Q: Which surface does the binder cover on this target, a DUF4224 domain-containing protein from Comamonas? The binder is a nanobody, and both chains are numbered sequentially.
Target: MTGFLTKEERRELTGYRNQSPQIAWLKSKGLPFQIDEDRLIVMRSHVQQWIEGKPLVKSKGVNFSAVK
Starting nanobody: QVQLQESGGGLVQAGSSLRLACAATGSIGGIFSMGWYRQAPGKQRGMVAIIYPLSITSYADSVKGRFTISRDNAKNTVYLQMNSLKPEDTATYYCHALVFLPGDDPGAEYDYWGQGTQVTVSS

Folding the sequences together gives this model.
């Protein structure tokens, strides 16, 4: 599945093992994420576009910030 | 602090291959990305290849298909395999690392540069 980052991929991306500092890191970089039933959701396509410096394509014209 | 040491440059004929290595040492708590930039005399330093987490890579168009970047996280070392070298690849190649430090400011970013290694490709 290529849509959402796995737990290990979130750890690799952010450098943090636990979810709370992962969220803080995502906020500091302006990467969108959501919390669904205590699960941290990060889209793989957003990470790739963020690295490439392009706008997020799937949320055309909208960048989500974390609500929590 | 982080120090970057490049190796593997040299003088080769067109069509040859070279492999550059860049080892990161020092206080290396959170290397986010590593990569290679190059600069020929009288030109601006330009991106060649960068490797990010999740094995995401970025290449300059002029090197796609010929150069491959890889990383050995256990050694904090990045490699650039350069195949089918052309005279236009002649440049000083600089290693670059972007470091995110965990701690008081998770947004803190530091750029580190190597001293460069010369690659010269003769026709």
């Amino acid at each position: 599945m290529t849509g959402f980052l796995t737990k290990e991929e979130r750890r690799e991306l952010t450098g943090y093992r636990n979810q709370s500092p992962q969220i803080a890191w995502l906020k500091s970089k302006g990467l969108p994420f959501q919390i669904d039933e205590d699960r941290l959701i990060v889209m793989r396509s957003h990470v790739q576009q963020w690295i490439e410096g392009k706008p997020l394509v799937k949320s055309k014209g909208v960048n989500f910030s974390a609500v929590k | 602090q982080v120090q970057l040491q490049e190796s593997g440059g040299g003088l080769v004929q067109a069509g040859s291959s070279l492999r550059l290595a860049c080892a990161a040492t020092g206080s290396i708590g959170g290397i986010f990305s590593m990569g290679w930039y190059r600069q020929a005399p009288g030109k601006q330093r330009g991106m060649v290849a960068i490797i990010y987490p999740l094995s995401i890579t970025s290449y300059a168009d002029s090197v796609k298909g010929r150069f491959t970047i890889s990383r050995d996280n256990a050694k904090n070392t990045v490699y650039l395999q350069m195949n089918s070298l052309k005279p236009e690849d002649t440049a000083t190649y600089y290693c670059h690392a972007l470091v995110f430090l965990p701690g008081d400011d998770p947004g803190a970013e530091y750029d580190y540069w190597g001293q460069g290694t010369q690659v010269t490709v003769s026709s």

A: It covers helical residues including the target's Glu12, Trp25, Lys29, Trp50 and Ile51, plus loops around Tyr16 and Lys58. The patch is largely greasy, with charges at its edges. In the starting design, the binder's Phe32 (CDR1) lies against Trp25 and Trp50. CDR2 covers Leu5, Glu9, Glu12, Leu13 and Ile51, while CDR3 reaches Lys29, where Glu109 forms a salt bridge. Structures and effects alike are computed, not measured: each mutant is judged by comparing a prediction model's interface scores with those of the working design, the best so far.

Q: Take the double mutant F32M and P53M. Should it be considered a downgrade from the working design?

A: Yes, a downgrade, and a large one by prediction, so the starting design remains the working design. Phe32 contacts the target's Trp25 and Trp50, and Pro53 in CDR2 sits against Glu12 and Leu13. With both methionines, the model no longer settles on a trustworthy placement. Flexible methionine may be a poorer partner for the tryptophans than a flat aromatic ring, but the pair doesn't show which substitution matters more.

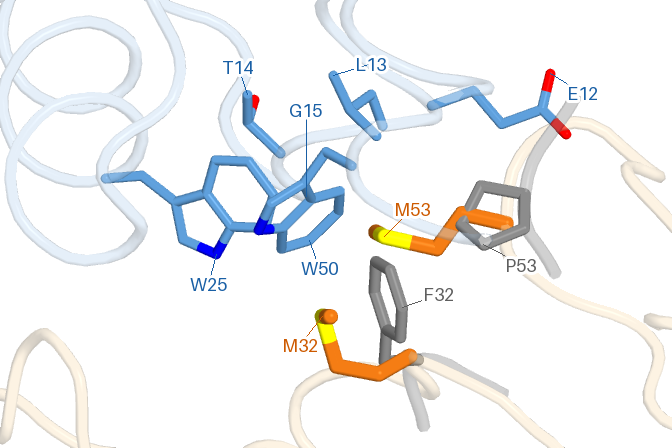
F32M and P53M near the target's Trp25, Trp50, Glu12 and Leu13, with the old side chains in gray, the new ones in orange and the target's residues in blue. Here and below, any dashes link polar atoms that lie close in one sampled model; a bond that most other predictions lack is treated as absent in the text.

Q: Next, Y52I in CDR2 with D105L in CDR3. Is this a worse binder than the working design?

A: No, it is predicted to bind far better, and it becomes the working design. Ile52 keeps Tyr52's contact with the target's Ile51, while Leu105 just grazes Tyr16, where Asp105 had no steady contact. The binder also shifts: Ile50 now meets Ile51, Ile56 meets Val47, and Thr57's backbone hydrogen-bonds to Gln48. Gly107 loses its backbone hydrogen bond to Lys29. Two more greasy side chains plausibly suit this surface, though their shares of the gain can't be separated.

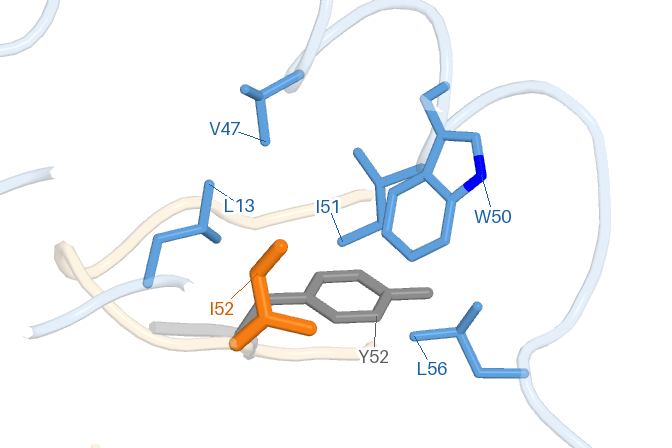
Y52I beside the target's Trp50, Ile51 and Val47.

Q: What about T57N together with L105N? Does this mutant bind the target less well?

A: Yes, far less well in the prediction, and neither substitution is kept. Thr57 holds Gln48 through its backbone, and Leu105 only grazes Tyr16. The mutant has no dependable pose, so its new contacts can't be read. Those modest old contacts don't readily explain so large a loss.

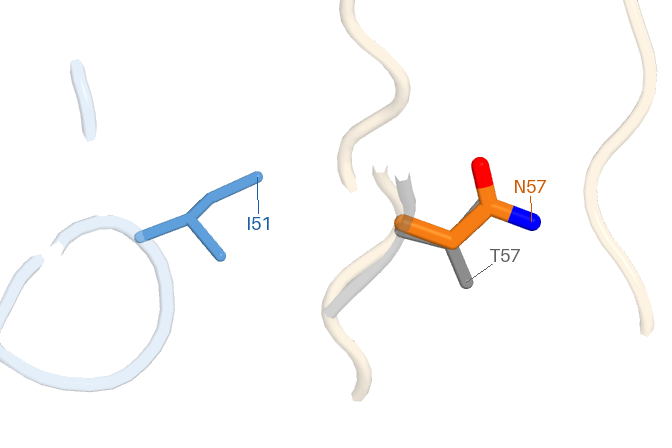
T57N in CDR2, with the target's Ile51 nearby.

Q: With I52L and G107R, is binding to the target tightened or loosened?

A: Loosened, and by a wide margin, the model suggests; the working design stands. Ile52 rests on the target's Ile51, while Gly107 in CDR3 makes slight contact with Trp25 and Lys58. The mutant's placement is too uncertain to interpret. Bulky, positively charged arginine near a lysine is a plausible problem, but the effect of leucine at 52 is not isolated.

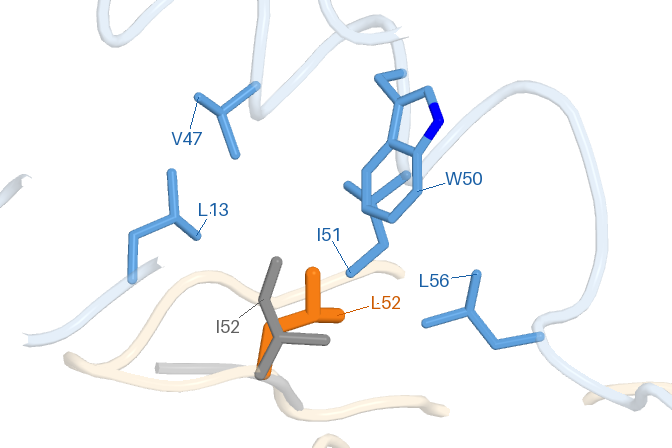
I52L beside the target's Trp50, Ile51 and Val47.

Q: Is binding impaired by S58Y, at the end of CDR2?

A: Yes, severely impaired according to the prediction, so Ser58 stays. Ser58 sits against the target's Ile51, whereas Tyr58 lands on Val67 and Lys68 as the whole binder shifts. Tyr37 picks up Val62, and the backbones of Arg45 and Met47 bond to that of Asn63. In exchange, Phe32 loses Trp25, Ile50 loses Ile51 and Arg45 loses Phe64. Tyrosine is probably too large for serine's place.

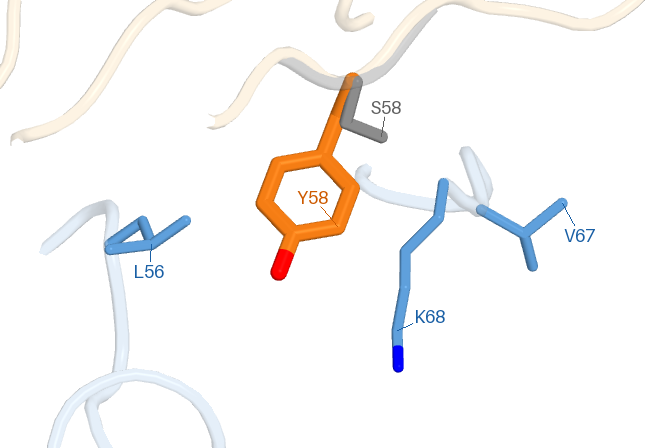
S58Y near the target's Leu56, Val67 and Lys68.

Q: Would G107A strengthen how the binder grips the target?

A: No, predicted binding stays roughly where it was, and Gly107 is retained. Glycine's faint contacts with the target's Trp25 and Lys58 give way to an equally faint one with Lys29. Elsewhere, Phe32 gains Leu13, Leu105 gains Ala24 and Trp113 gains a hydrogen bond to Ser59, while Pro106 loses its packing on Tyr16. Alanine adds only a methyl group, which may be why so little changes overall.

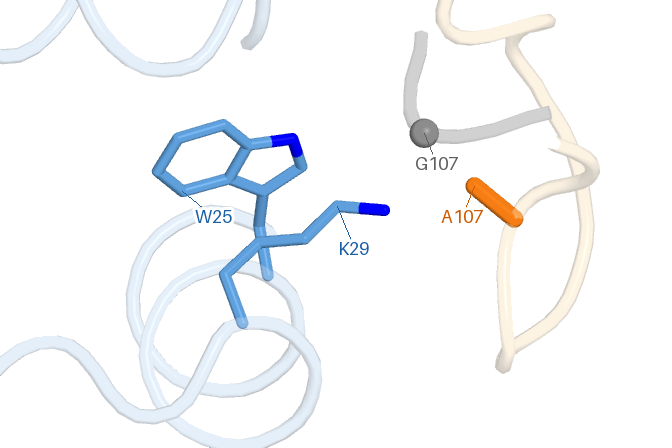
G107A near the target's Trp25 and Lys29.

Q: Should I56F, in CDR2, be considered a downgrade from the working design?

A: No, an upgrade: binding is predicted to be better, and Phe56 is carried forward. Ile56 touches the target's Val47 and Gln48; Phe56 keeps both and adds Arg44. Ile52 also gains contact with Trp50, although Leu54 loses its backbone hydrogen bond to Glu12. The larger aromatic side chain probably helps by covering more of the helix.

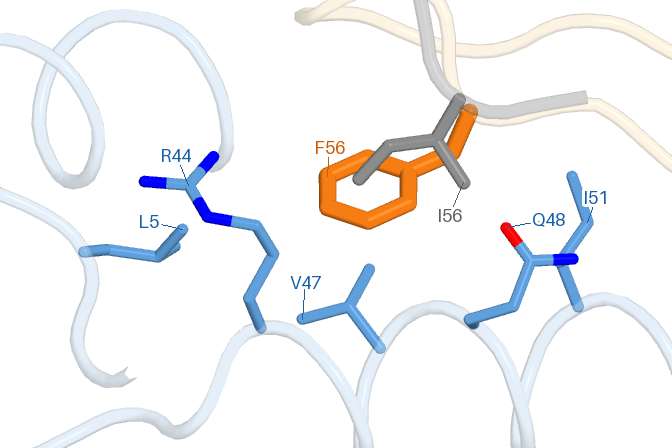
I56F beside the target's Arg44, Val47 and Gln48.

Q: I52D puts a charge in CDR2. Is the mutant a worse binder than the working design?

A: Yes, it is predicted to bind far worse, and Ile52 remains. Ile52 lies against the target's Trp50 and Ile51. With aspartate there, the model finds no placement it can trust. A negative charge is likely a poor match for such greasy neighbours.

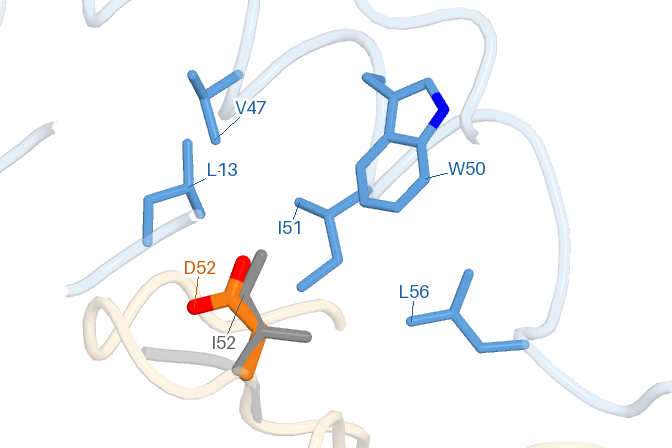
I52D facing the target's Trp50 and Ile51.

Q: Does the double mutant S58N and P106S bind the target less well?

A: Yes, much less well, the model predicts, so both substitutions are dropped. Asn58 still touches the target's Ile51 and Glu52, just as Ser58 does. The visible change is in CDR3: Pro106 packs against Gly15 and Tyr16 and bonds to Tyr16 through its backbone, while Ser106 has no steady contact. Losing that anchor may account for much of the drop, but Asn58 can't be cleared.

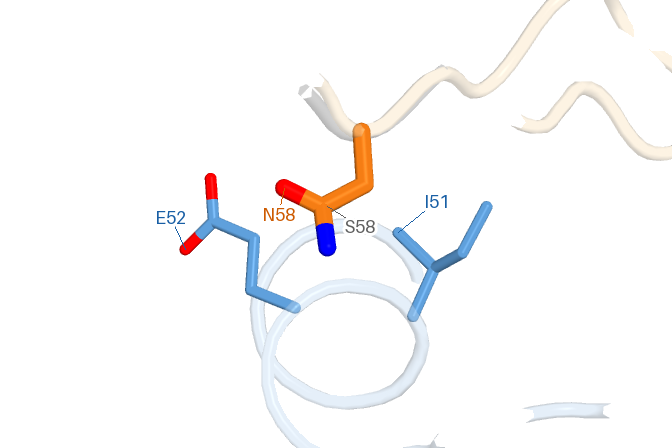
S58N beside the target's Ile51 and Glu52.

Q: With L54R, in CDR2, is binding tightened or loosened?

A: Loosened, and greatly, in the model's estimate; Leu54 stays. It nestles against the target's Leu5, Glu9 and Glu12. Arginine might be expected to pair with those glutamates, yet no reliable pose emerges. The likely lesson is that attraction between charges doesn't make up for leucine's compact, greasy fit.

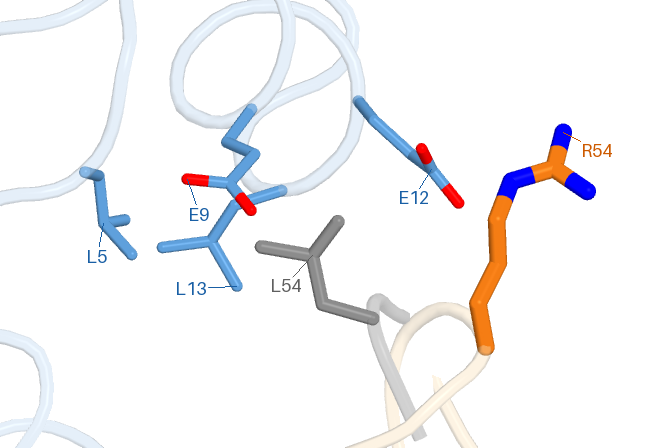
L54R near the target's Leu5, Glu9 and Glu12.

Q: Is binding impaired by L54F combined with E109D?

A: Yes, strongly impaired by prediction, and the working design is unchanged. Phe54 has no steady contact with the target. Asp109 keeps the salt bridge with Lys29 and adds one with Lys58, but Glu109's backbone bond to Lys58 disappears. The binder shifts, bringing Phe56 onto Leu5 and Phe100 onto Lys29. Ser58 loses Glu52, and Pro106 loses Gly15 and its backbone bond to Tyr16. Phenylalanine may be too big for leucine's site, though the pair leaves that open.

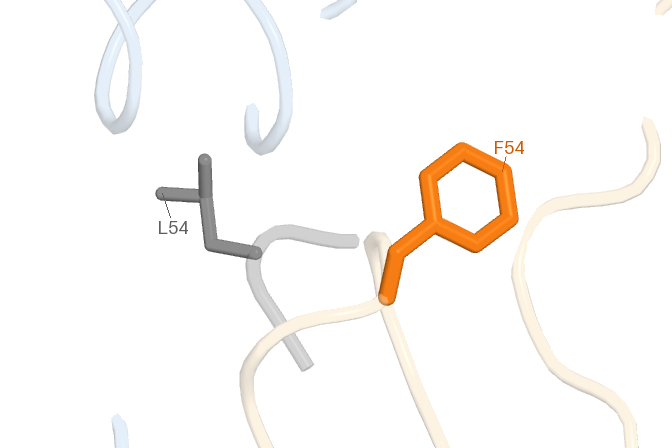
L54F in CDR2, with no target residue close enough to be drawn.

Q: Would F32S with G107R strengthen how the binder grips the target?

A: No, it is predicted to weaken the grip dramatically, so neither is adopted. Phe32 covers the target's Trp25, Lys29 and Trp50; Ser32 reaches nothing steadily. Arg107 does gain Gly15 and Tyr16, with its side chain hydrogen-bonding to Gly15's backbone. But the pose moves: Ser33 gains Leu56, while Pro53 loses Leu13 and Pro106 loses Gly15 and its bond to Tyr16. Small, polar serine probably can't replace the aromatic ring, although arginine's share is unknown.

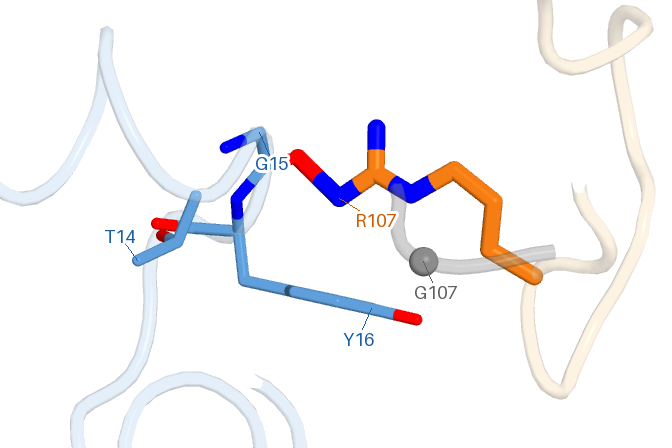
G107R near the target's Thr14, Gly15 and Tyr16.

Q: Should F56H be considered a downgrade from the working design?

A: Yes, a steep downgrade in predicted binding; Phe56 is kept. Its contacts are the target's Arg44, Val47 and Gln48, and the histidine mutant has no trustworthy pose to compare. Histidine is also aromatic but more polar, so greasiness probably matters here as well as ring shape.

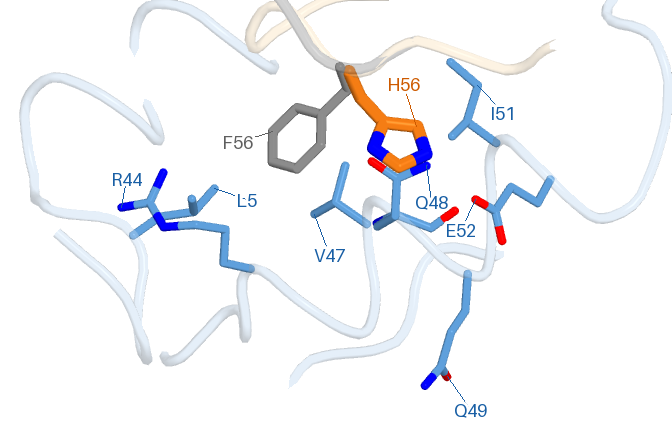
F56H near the target's Arg44, Val47 and Gln48.

Q: E109N and D111N remove two negative charges from CDR3. Is the result a worse binder?

A: Yes, far worse by prediction, and both acids stay. Glu109 forms a salt bridge with the target's Lys29 and a backbone hydrogen bond to Lys58. Asp111's side chain bonds to the backbone of Lys58 and Ser59 and also rests on Lys58. The mutant's pose is unreliable. Neutral asparagine can't form salt bridges with lysines, a likely part of the loss, but the two positions aren't separated.

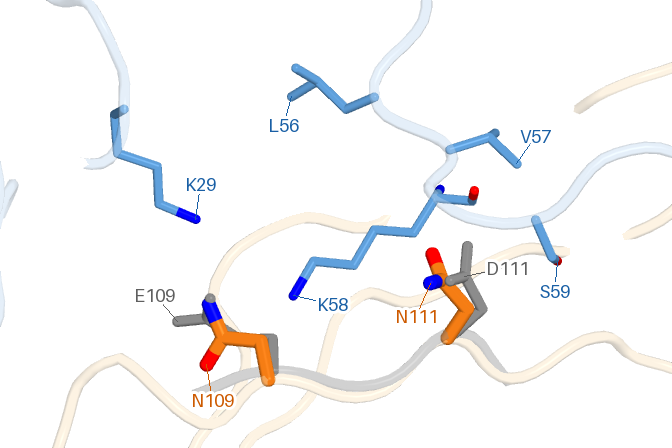
E109N and D111N near the target's Lys29, Lys58 and Ser59.

Q: Does S58I bind the target less well than the working design?

A: Yes, far less well, the model predicts, so Ser58 holds its place. Serine sits against the target's Ile51 and Glu52; with isoleucine, the pose can't be trusted. Greasiness alone evidently isn't enough here, and the extra bulk may be the trouble.

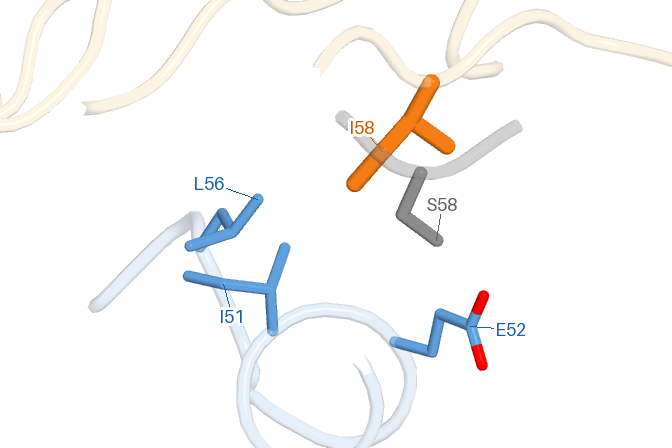
S58I near the target's Ile51, Glu52 and Leu56.

Q: With L98I, in CDR3, is binding tightened or loosened?

A: Loosened, plainly though not drastically, by prediction; Leu98 stays. Both side chains touch the target's Leu56 and Lys58. The differences lie nearby: Pro106 loses its backbone bond to Tyr16, and Glu109 swaps its backbone bond to Lys58 for packing on that residue. Isoleucine's different shape may disturb the loop.

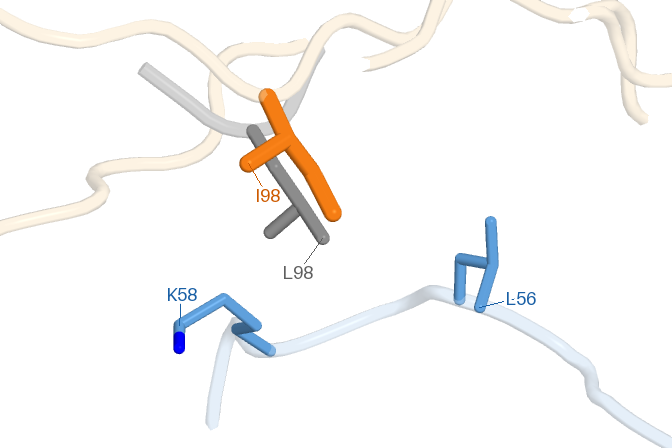
L98I beside the target's Leu56 and Lys58.

Q: So which design is the overall best?

A: The one carrying Y52I, D105L and I56F, predicted to bind far better than the start.
Final nanobody: QVQLQESGGGLVQAGSSLRLACAATGSIGGIFSMGWYRQAPGKQRGMVAIIIPLSFTSYADSVKGRFTISRDNAKNTVYLQMNSLKPEDTATYYCHALVFLPGDLPGAEYDYWGQGTQVTVSS

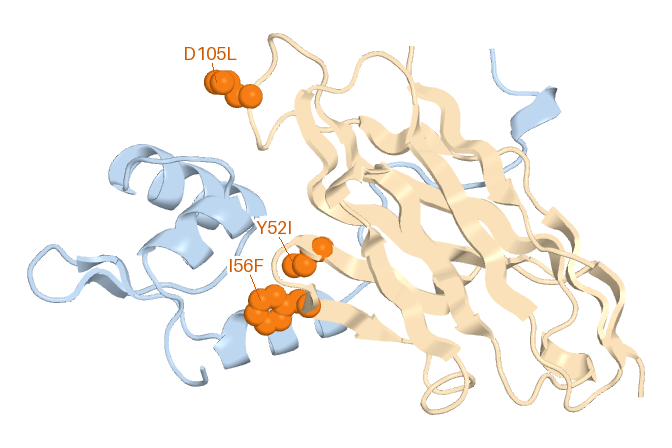
The whole final complex, with the target in pale blue, the binder in pale orange and the changed side chains as orange spheres.

Q: What does this target want from a binder?

A: The predictions favor a greasy CDR2 centre: isoleucine at 52 against Trp50 and Ile51, compact leucine at 54 against Leu5, and phenylalanine at 56 along Arg44, Val47 and Gln48. Charge at 52 or 54 is best avoided, as is histidine at 56. Position 58 favors small serine; tyrosine and isoleucine each fail alone.

Phe32 looks valuable against the tryptophans, and Pro106 against Tyr16, though their replacements were tested only in pairs. The same doubt covers Pro53, Thr57 and Leu105. In CDR3, leucine suits 98 better than isoleucine, and acids at 109 and 111 appear to suit Lys29 and Lys58, with their separate weights unknown. Position 107 tolerates alanine, while arginine there appears only in failing pairs.